# Fitting a helical minibinder to a β-sheet surface

An exposed β-sheet poses an awkward chemical problem. Its backbone hydrogen bonds are largely satisfied, so a partner must recognize mainly side chains, burying nonpolar ones without stranding their charged neighbors away from water. Here the sheet belonged to a peroxynitrite isomerase from Kineosporiaceae.

Target sequence, possibly one domain of the protein: MPLAWLIGRWEGAGVVGYPTIESANFGQEVEFRHDGRPFLHYRSQAWELDGAGNRVRPLASETGFWRPGENGDLEVLLTHPTGYVEIYVGSVEGPRVNLHTDMVARTPTAKEYTAAQRMYGLVESDLMWVMDMAAVGQPMQSHASAQLKRVE

Starting minibinder, 85 residues: MKGLSPEEKLEILKEMAKENIEALYYYVKIFILLKSNPGIEDILSKDEIYELIEAGIEAAKGDPEAKENFRKIFNKYFKKVKENQ

Predicted complex (target, then binder):
Amino acid sequence: MPLAWLIGRWEGAGVVGYPTIESANFGQEVEFRHDGRPFLHYRSQAWELDGAGNRVRPLASETGFWRPGENGDLEVLLTHPTGYVEIYVGSVEGPRVNLHTDMVARTPTAKEYTAAQRMYGLVESDLMWVMDMAAVGQPMQSHASAQLKRVE
Amino acid sequence: MKGLSPEEKLEILKEMAKENIEALYYYVKIFILLKSNPGIEDILSKDEIYELIEAGIEAAKGDPEAKENFRKIFNKYFKKVKENQ
Repeated sequence: MPLAWLIGRWEGAGVVGYPTIESANFGQEVEFRHDGRPFLHYRSQAWELDGAGNRVRPLASETGFWRPGENGDLEVLLTHPTGYVEIYVGSVEGPRVNLHTDMVARTPTAKEYTAAQRMYGLVESDLMWVMDMAAVGQPMQSHASAQLKRVE
Repeated sequence: MKGLSPEEKLEILKEMAKENIEALYYYVKIFILLKSNPGIEDILSKDEIYELIEAGIEAAKGDPEAKENFRKIFNKYFKKVKENQ
């Protein structure tokens, strides 16, 4: 399993921003589960943090499946309560993942969202990730990043 | 700052990311590029690696022109790395 290094629970903090929104700090919990089948079940939940680091309100959540293929190929299927379904494609090389959207589908009430790119990696045993996004009339640019520690 | 190795400069950006959480973005992009490609020093010169890390440090300070400069430099070296794999 080329994604074995992801399995477990991760907790930490990050920053989110975009030209159309105010920057905010968030806390995040991430879980990757494996039940012996050739994919991981993925869940992520975030909360906005105040200046003292307390959770203020729920933010983004997403869930789906990370599907490793042959020769380091990777597919990720995600669903979002904000009205999006995404297919990412990319690769895994050691403890590092690069993904870009192959398709974004959205409900009629969801905001405009065109494409995204993500990078994940282990940095001194922490799971770190960045996301670039093209949405709401803006070109592909930085949107979010986080640093998560393994808790299980 | 004079005479610092690329590794020492990357540590500066890492420390900035602890104090300035927006700097985390630049640190992670640079780290993954440099550490996920064995033999990177045969593909990018020391000067090119320095340029990339310095661009990240400047972008982490928040100036829009510095952010744009980082994007151009990162894309240039990302392309160069992919072409030599």

All structures and outcomes described here were computed, and none was measured.

Initially, binder helix 2 lay across the target's strands, presenting side chains from I21 to S36. Each variant was made from the running best, which at first was this starting design. Mutations always refer to the binder.

## S36E

The S36E variant was predicted to bind less strongly than the starting design. Binder S36, at the end of helix 2, had rested against target R96. Glutamate might have paired with that arginine, but the variant could not be placed reliably on the target. The longer, charged side chain may have been hard to accommodate, and serine was retained.

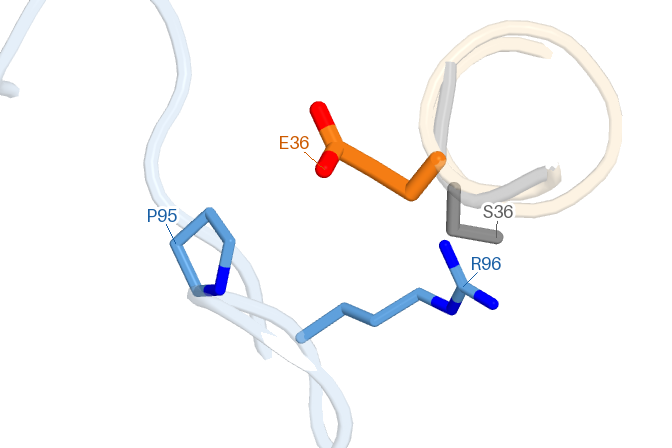
S36E beside target P95 and R96, with the old side chain in gray, the new one in orange and target residues in blue. Dashes in these pictures mark polar contacts in a single prediction; the text goes by what most predictions agree on, which may be fewer bonds.

## L24F

Introducing L24F into the binder greatly raised its predicted affinity. In helix 2, leucine had contacted target S145 and A146. Phenylalanine kept both and also reached target V15, suggesting that its broad ring covered this patch of small side chains more fully. Elsewhere, binder I21, F31 and F78 gained contacts with target S23, E124 and M119, respectively. This variant became the running best.

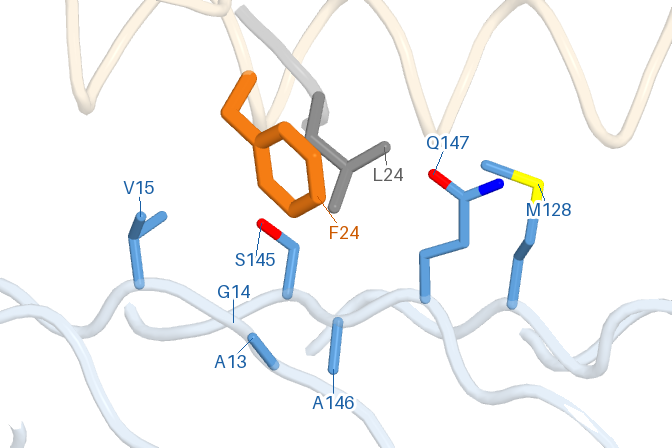
L24F with target V15, S145, A146 and their neighbors.

## V28D

Following V28D, the target was expected to be bound far worse than by the running best. Binder V28, midway along helix 2, had nestled against target M128, W129, V130 and S145. Aspartate touched target M128 and hydrogen-bonded to S145, but the binder adopted a different pose. The likely cause was the cost of burying a carboxylate on a mostly nonpolar patch. Valine stayed.

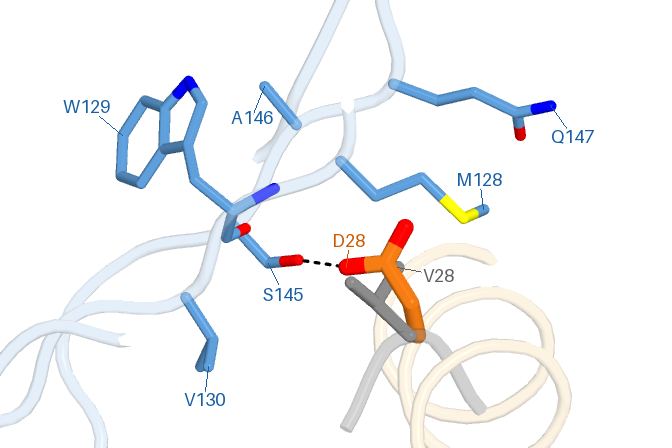
V28D with target M128, W129, V130 and S145.

## I73V

Introduced into this binder, I73V was an essentially neutral change for predicted binding. Neither isoleucine nor the smaller valine made a lasting target contact from this position in helix 4, which probably explained the indifference. The mutation was not carried forward.

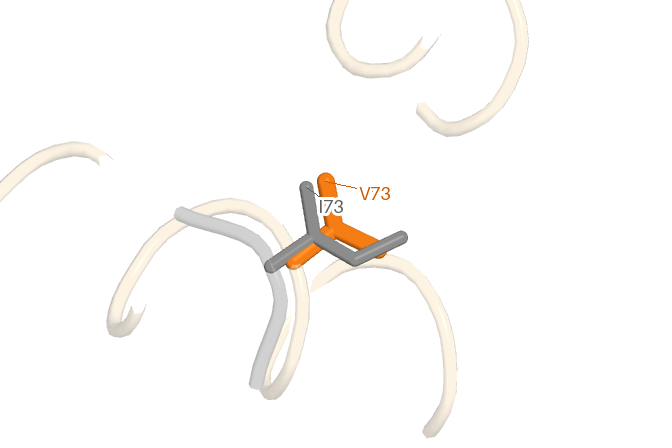
I73V, with no target residue near enough to be drawn.

## S36T

The S36T variant was predicted to bind much more strongly than the running best. Serine had only grazed target P95, R96, L122 and V123, whereas threonine settled against P95 and R96. Its extra methyl group plausibly filled a small gap without adding length or charge. Binder Y25 also gained contact with target S145, while binder F78 left target M119. S36T joined L24F in the running best.

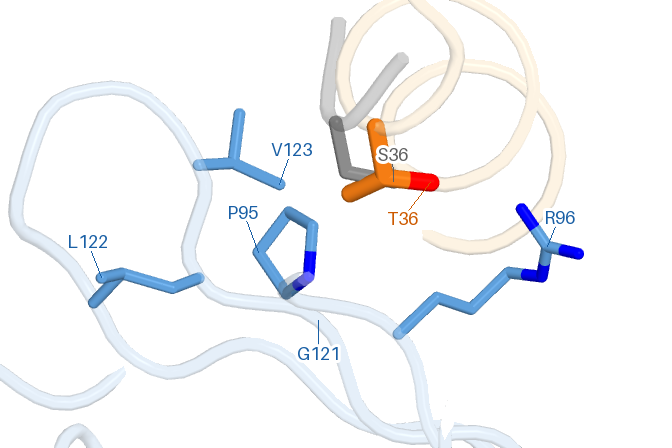
S36T with target P95, R96, G121, L122 and V123.

## K29Q and K82L

Introducing K29Q and K82L together sharply lowered the predicted affinity. In helix 2, glutamine preserved the contact of binder K29 with target V130 but lost its salt bridge to target D132. In helix 4, binder K82 had formed a salt bridge with target E93 and a hydrogen bond with target S91, whereas leucine merely brushed target R96. Binder Y25 and I32 lost some packing too.

Removing both charge pairs may have caused the decline, but neither mutation was tested alone. Both were discarded.

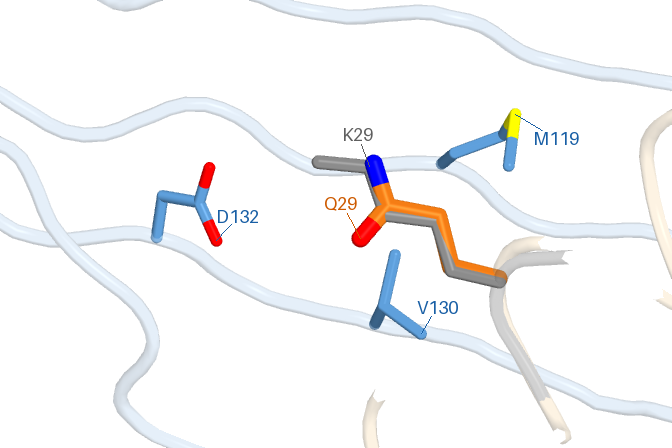
K29Q with target M119, V130 and D132.

## I21V

Following I21V, the target was expected to be bound about as well as by the running best. Near the start of helix 2, isoleucine had touched target V15, S23 and A24. Valine kept the first two, and binder Y25 gained packing against target D132. The extra carbon of isoleucine thus seemed dispensable, but the running best was left unchanged.

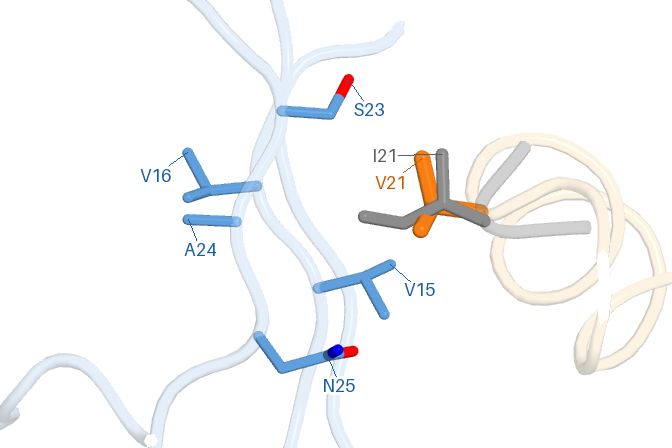
I21V with target V15, S23 and A24.

## T36W

Introduced into this binder, T36W was a large setback for predicted binding. Threonine had fitted against target P95 and R96, whereas tryptophan lay against R96 and M119, and the pose shifted. Binder I32 and N37 lost their contacts with target R96, as did binder Y25 with target S145. The bulky indole apparently displaced the helix, and threonine was kept.

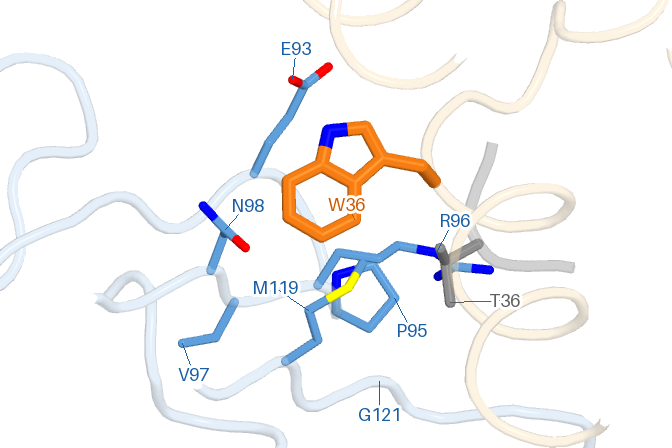
T36W with target P95, R96, M119 and nearby residues.

## I32F

The I32F variant was predicted to bind far less strongly. Binder I32, in helix 2, had sat among target R96, M119, Y120 and M128, and with phenylalanine no dependable arrangement of the complex emerged. Since both side chains are hydrophobic, shape was the likelier problem: a rigid ring may not have fitted the space occupied by isoleucine. The mutation was dropped.

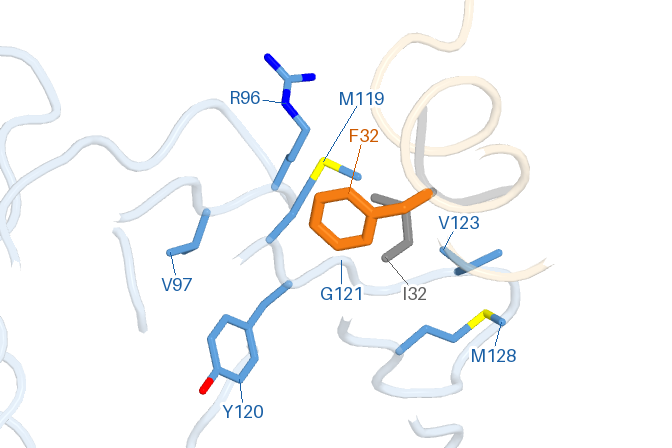
I32F laid onto the earlier design's pose, with target R96, M119, Y120 and M128.

## K82E

Introducing K82E into the binder left its predicted affinity about the same. Lysine had engaged target S91 and E93, while glutamate had no persistent partner. Tolerance of a charge reversal suggested that this salt bridge contributed little, as is common for exposed ion pairs. It also cast suspicion on K29Q in the earlier double mutation, although leucine at binder position 82 could have carried its own cost. Lysine remained.

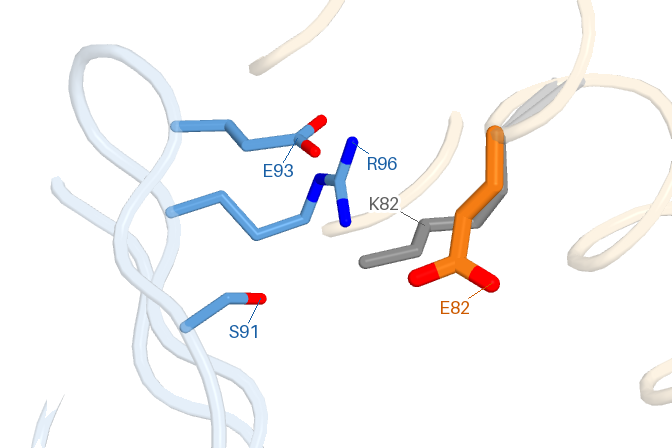
K82E with target S91, E93 and R96.

## K35L and T36S

Following K35L and T36S, the target was expected to be bound far worse than by the running best. Leucine at position 35 of helix 2 touched target V123, as lysine had, but serine only skimmed target P95, R96 and L122. Packing elsewhere was rearranged. Because T36S reversed an earlier large gain, the missing methyl group was a plausible cause, though K35L was never isolated. Neither mutation was kept.

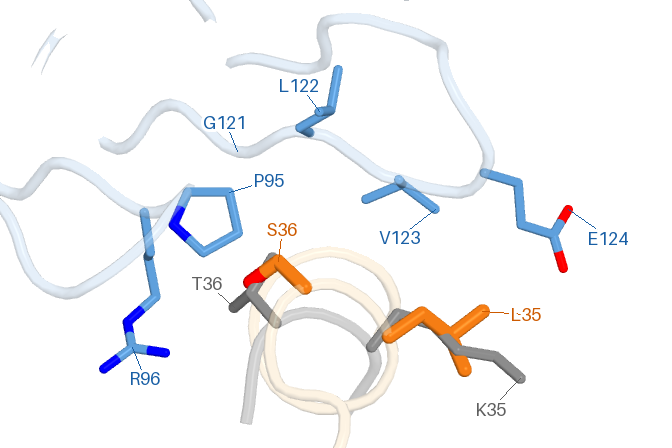
K35L and T36S with target P95, R96, V123 and E124.

## I21D and T36K

Introduced together, I21D and T36K were a major setback for predicted binding. The binder took up a different pose. Its residue 21 left target V15, S23 and A24 to form a salt bridge with target R96, while its residue 36 moved from target P95 and R96 to V15. Charges at these two packing positions seemed to disfavor the original orientation, although their effects could not be separated. The running best stood.

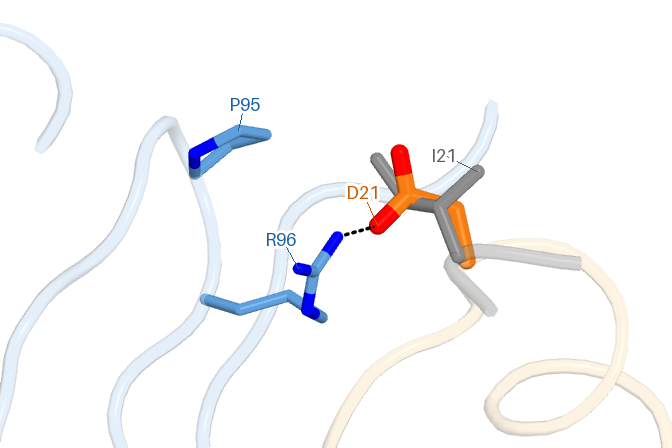
I21D with target P95 and R96, the old binder laid onto the new pose.

## I21D and I32A

The variant carrying I21D and I32A was predicted to bind much less strongly. In another altered pose, binder D21 paired with target R96, hydrogen-bonded to N98 and touched M119. Binder A32 lay against target A146, away from the patch that isoleucine had filled. Lost nonpolar bulk, the new charge or both could have driven the move, and the new polar contacts evidently did not compensate. Both mutations were set aside.

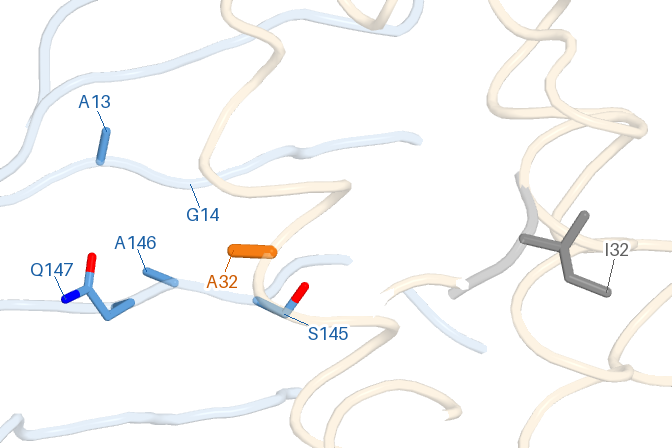
I32A with target S145, A146 and Q147, the old binder laid onto the new pose.

## I21P and F31A

Introducing I21P and F31A into the binder raised its predicted affinity. Proline retained contact with target V15 and S23, though not A24. Farther along helix 2, F31 had leaned on target V123, E124 and M128, while alanine scarcely reached V123 and M128. Binder T36 exchanged target R96 for G121, and binder F78 regained target M119.

These contacts did not readily explain the gain. Proline can suit the start of a helix, and removing a ring may have let the helix settle, but neither mutation could be credited alone. Both entered the running best.

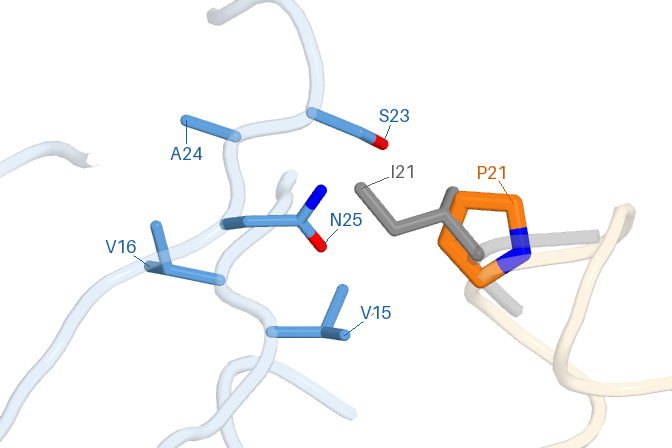
I21P with target V15, S23 and A24.

## N75D

Following N75D, the target was expected to be bound about as well as by the running best. Neither asparagine nor aspartate at this helix 4 position held a steady contact with the target, so the added charge presumably had little to act on. Asparagine was retained.

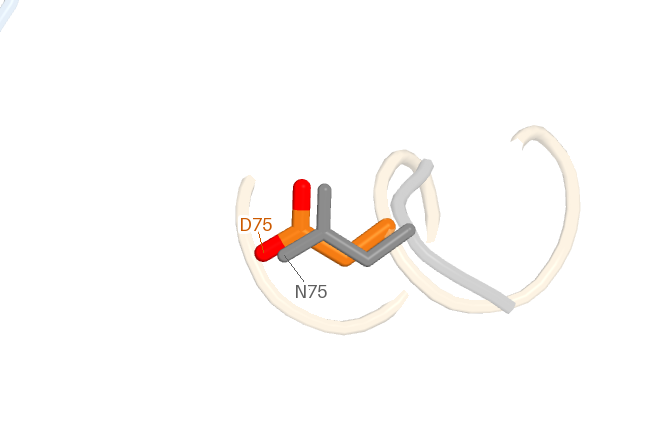
N75D, with no target residue close enough to appear.

## Y25M

Introduced into this binder, Y25M was a setback for predicted binding. From helix 2, tyrosine had covered target V130, S142 and S145 and hydrogen-bonded to D132. Methionine turned instead toward target V15 and V16, and packing elsewhere showed both gains and losses. A flexible thioether probably could not replace the combination of ring and hydroxyl group, and tyrosine stayed.

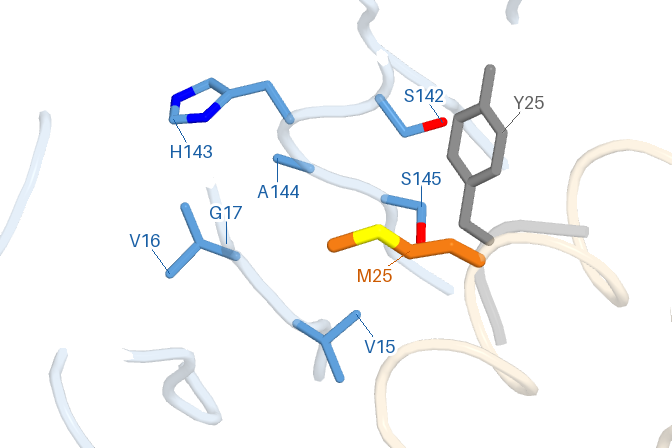
Y25M with target V15, V16, S142 and S145.

## N37R

The N37R variant was predicted to bind about as strongly as the running best. Binder N37, in the loop after helix 2, had hydrogen-bonded to target R96, which the new arginine hardly touched. Binder T36 gained a hydrogen bond to that residue, and binder I32 reached target W129, perhaps offsetting the loss. The mutation was not adopted.

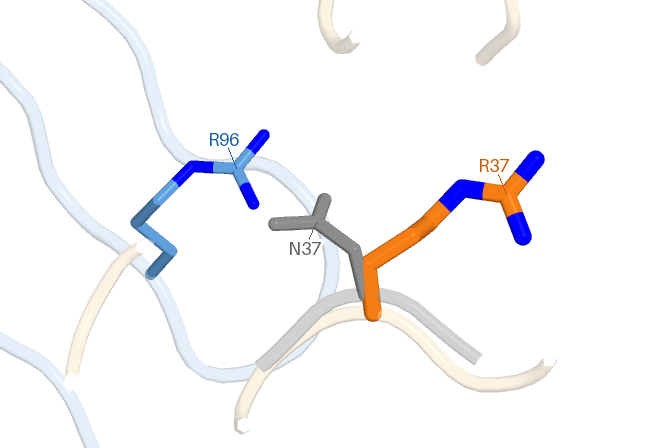
N37R beside target R96.

## The resulting design and what the target favored

The best design overall carried I21P, L24F, F31A and S36T. Its interface was modelled with confidence, and it was predicted to bind far better than the starting design.

Final sequence: MKGLSPEEKLEILKEMAKENPEAFYYYVKIAILLKTNPGIEDILSKDEIYELIEAGIEAAKGDPEAKENFRKIFNKYFKKVKENQ

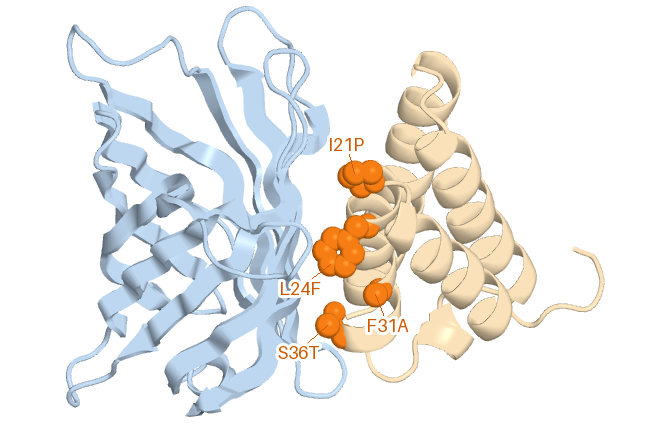
The final complex, with the target in pale blue, the binder in pale orange and side chains that differ from the start as orange spheres.

The predictions favored an interface carried by binder helix 2, with nonpolar side chains matched in size to the sheet. These were an aromatic ring at position 24 over target V15, S145 and A146, valine at 28 against target M128 and V130, and isoleucine at 32 beside target M119. At binder position 36, near target P95, compact threonine fared best. Around this core, the predictions supported keeping binder Y25 and, less certainly, K29, both polar partners of target D132.

Binder position 21 accepted isoleucine or valine, and proline there was favored together with alanine at 31. Binder F74 and F78 added packing on target M119 but were never varied, while the polar contacts of binder N37 and K82 appeared dispensable. The predictions argued against a negative charge at binder position 28, an aromatic ring at 32, and long or bulky side chains at 36. Aspartate at 21 and alanine at 32 also looked best avoided, although each was seen only alongside another mutation.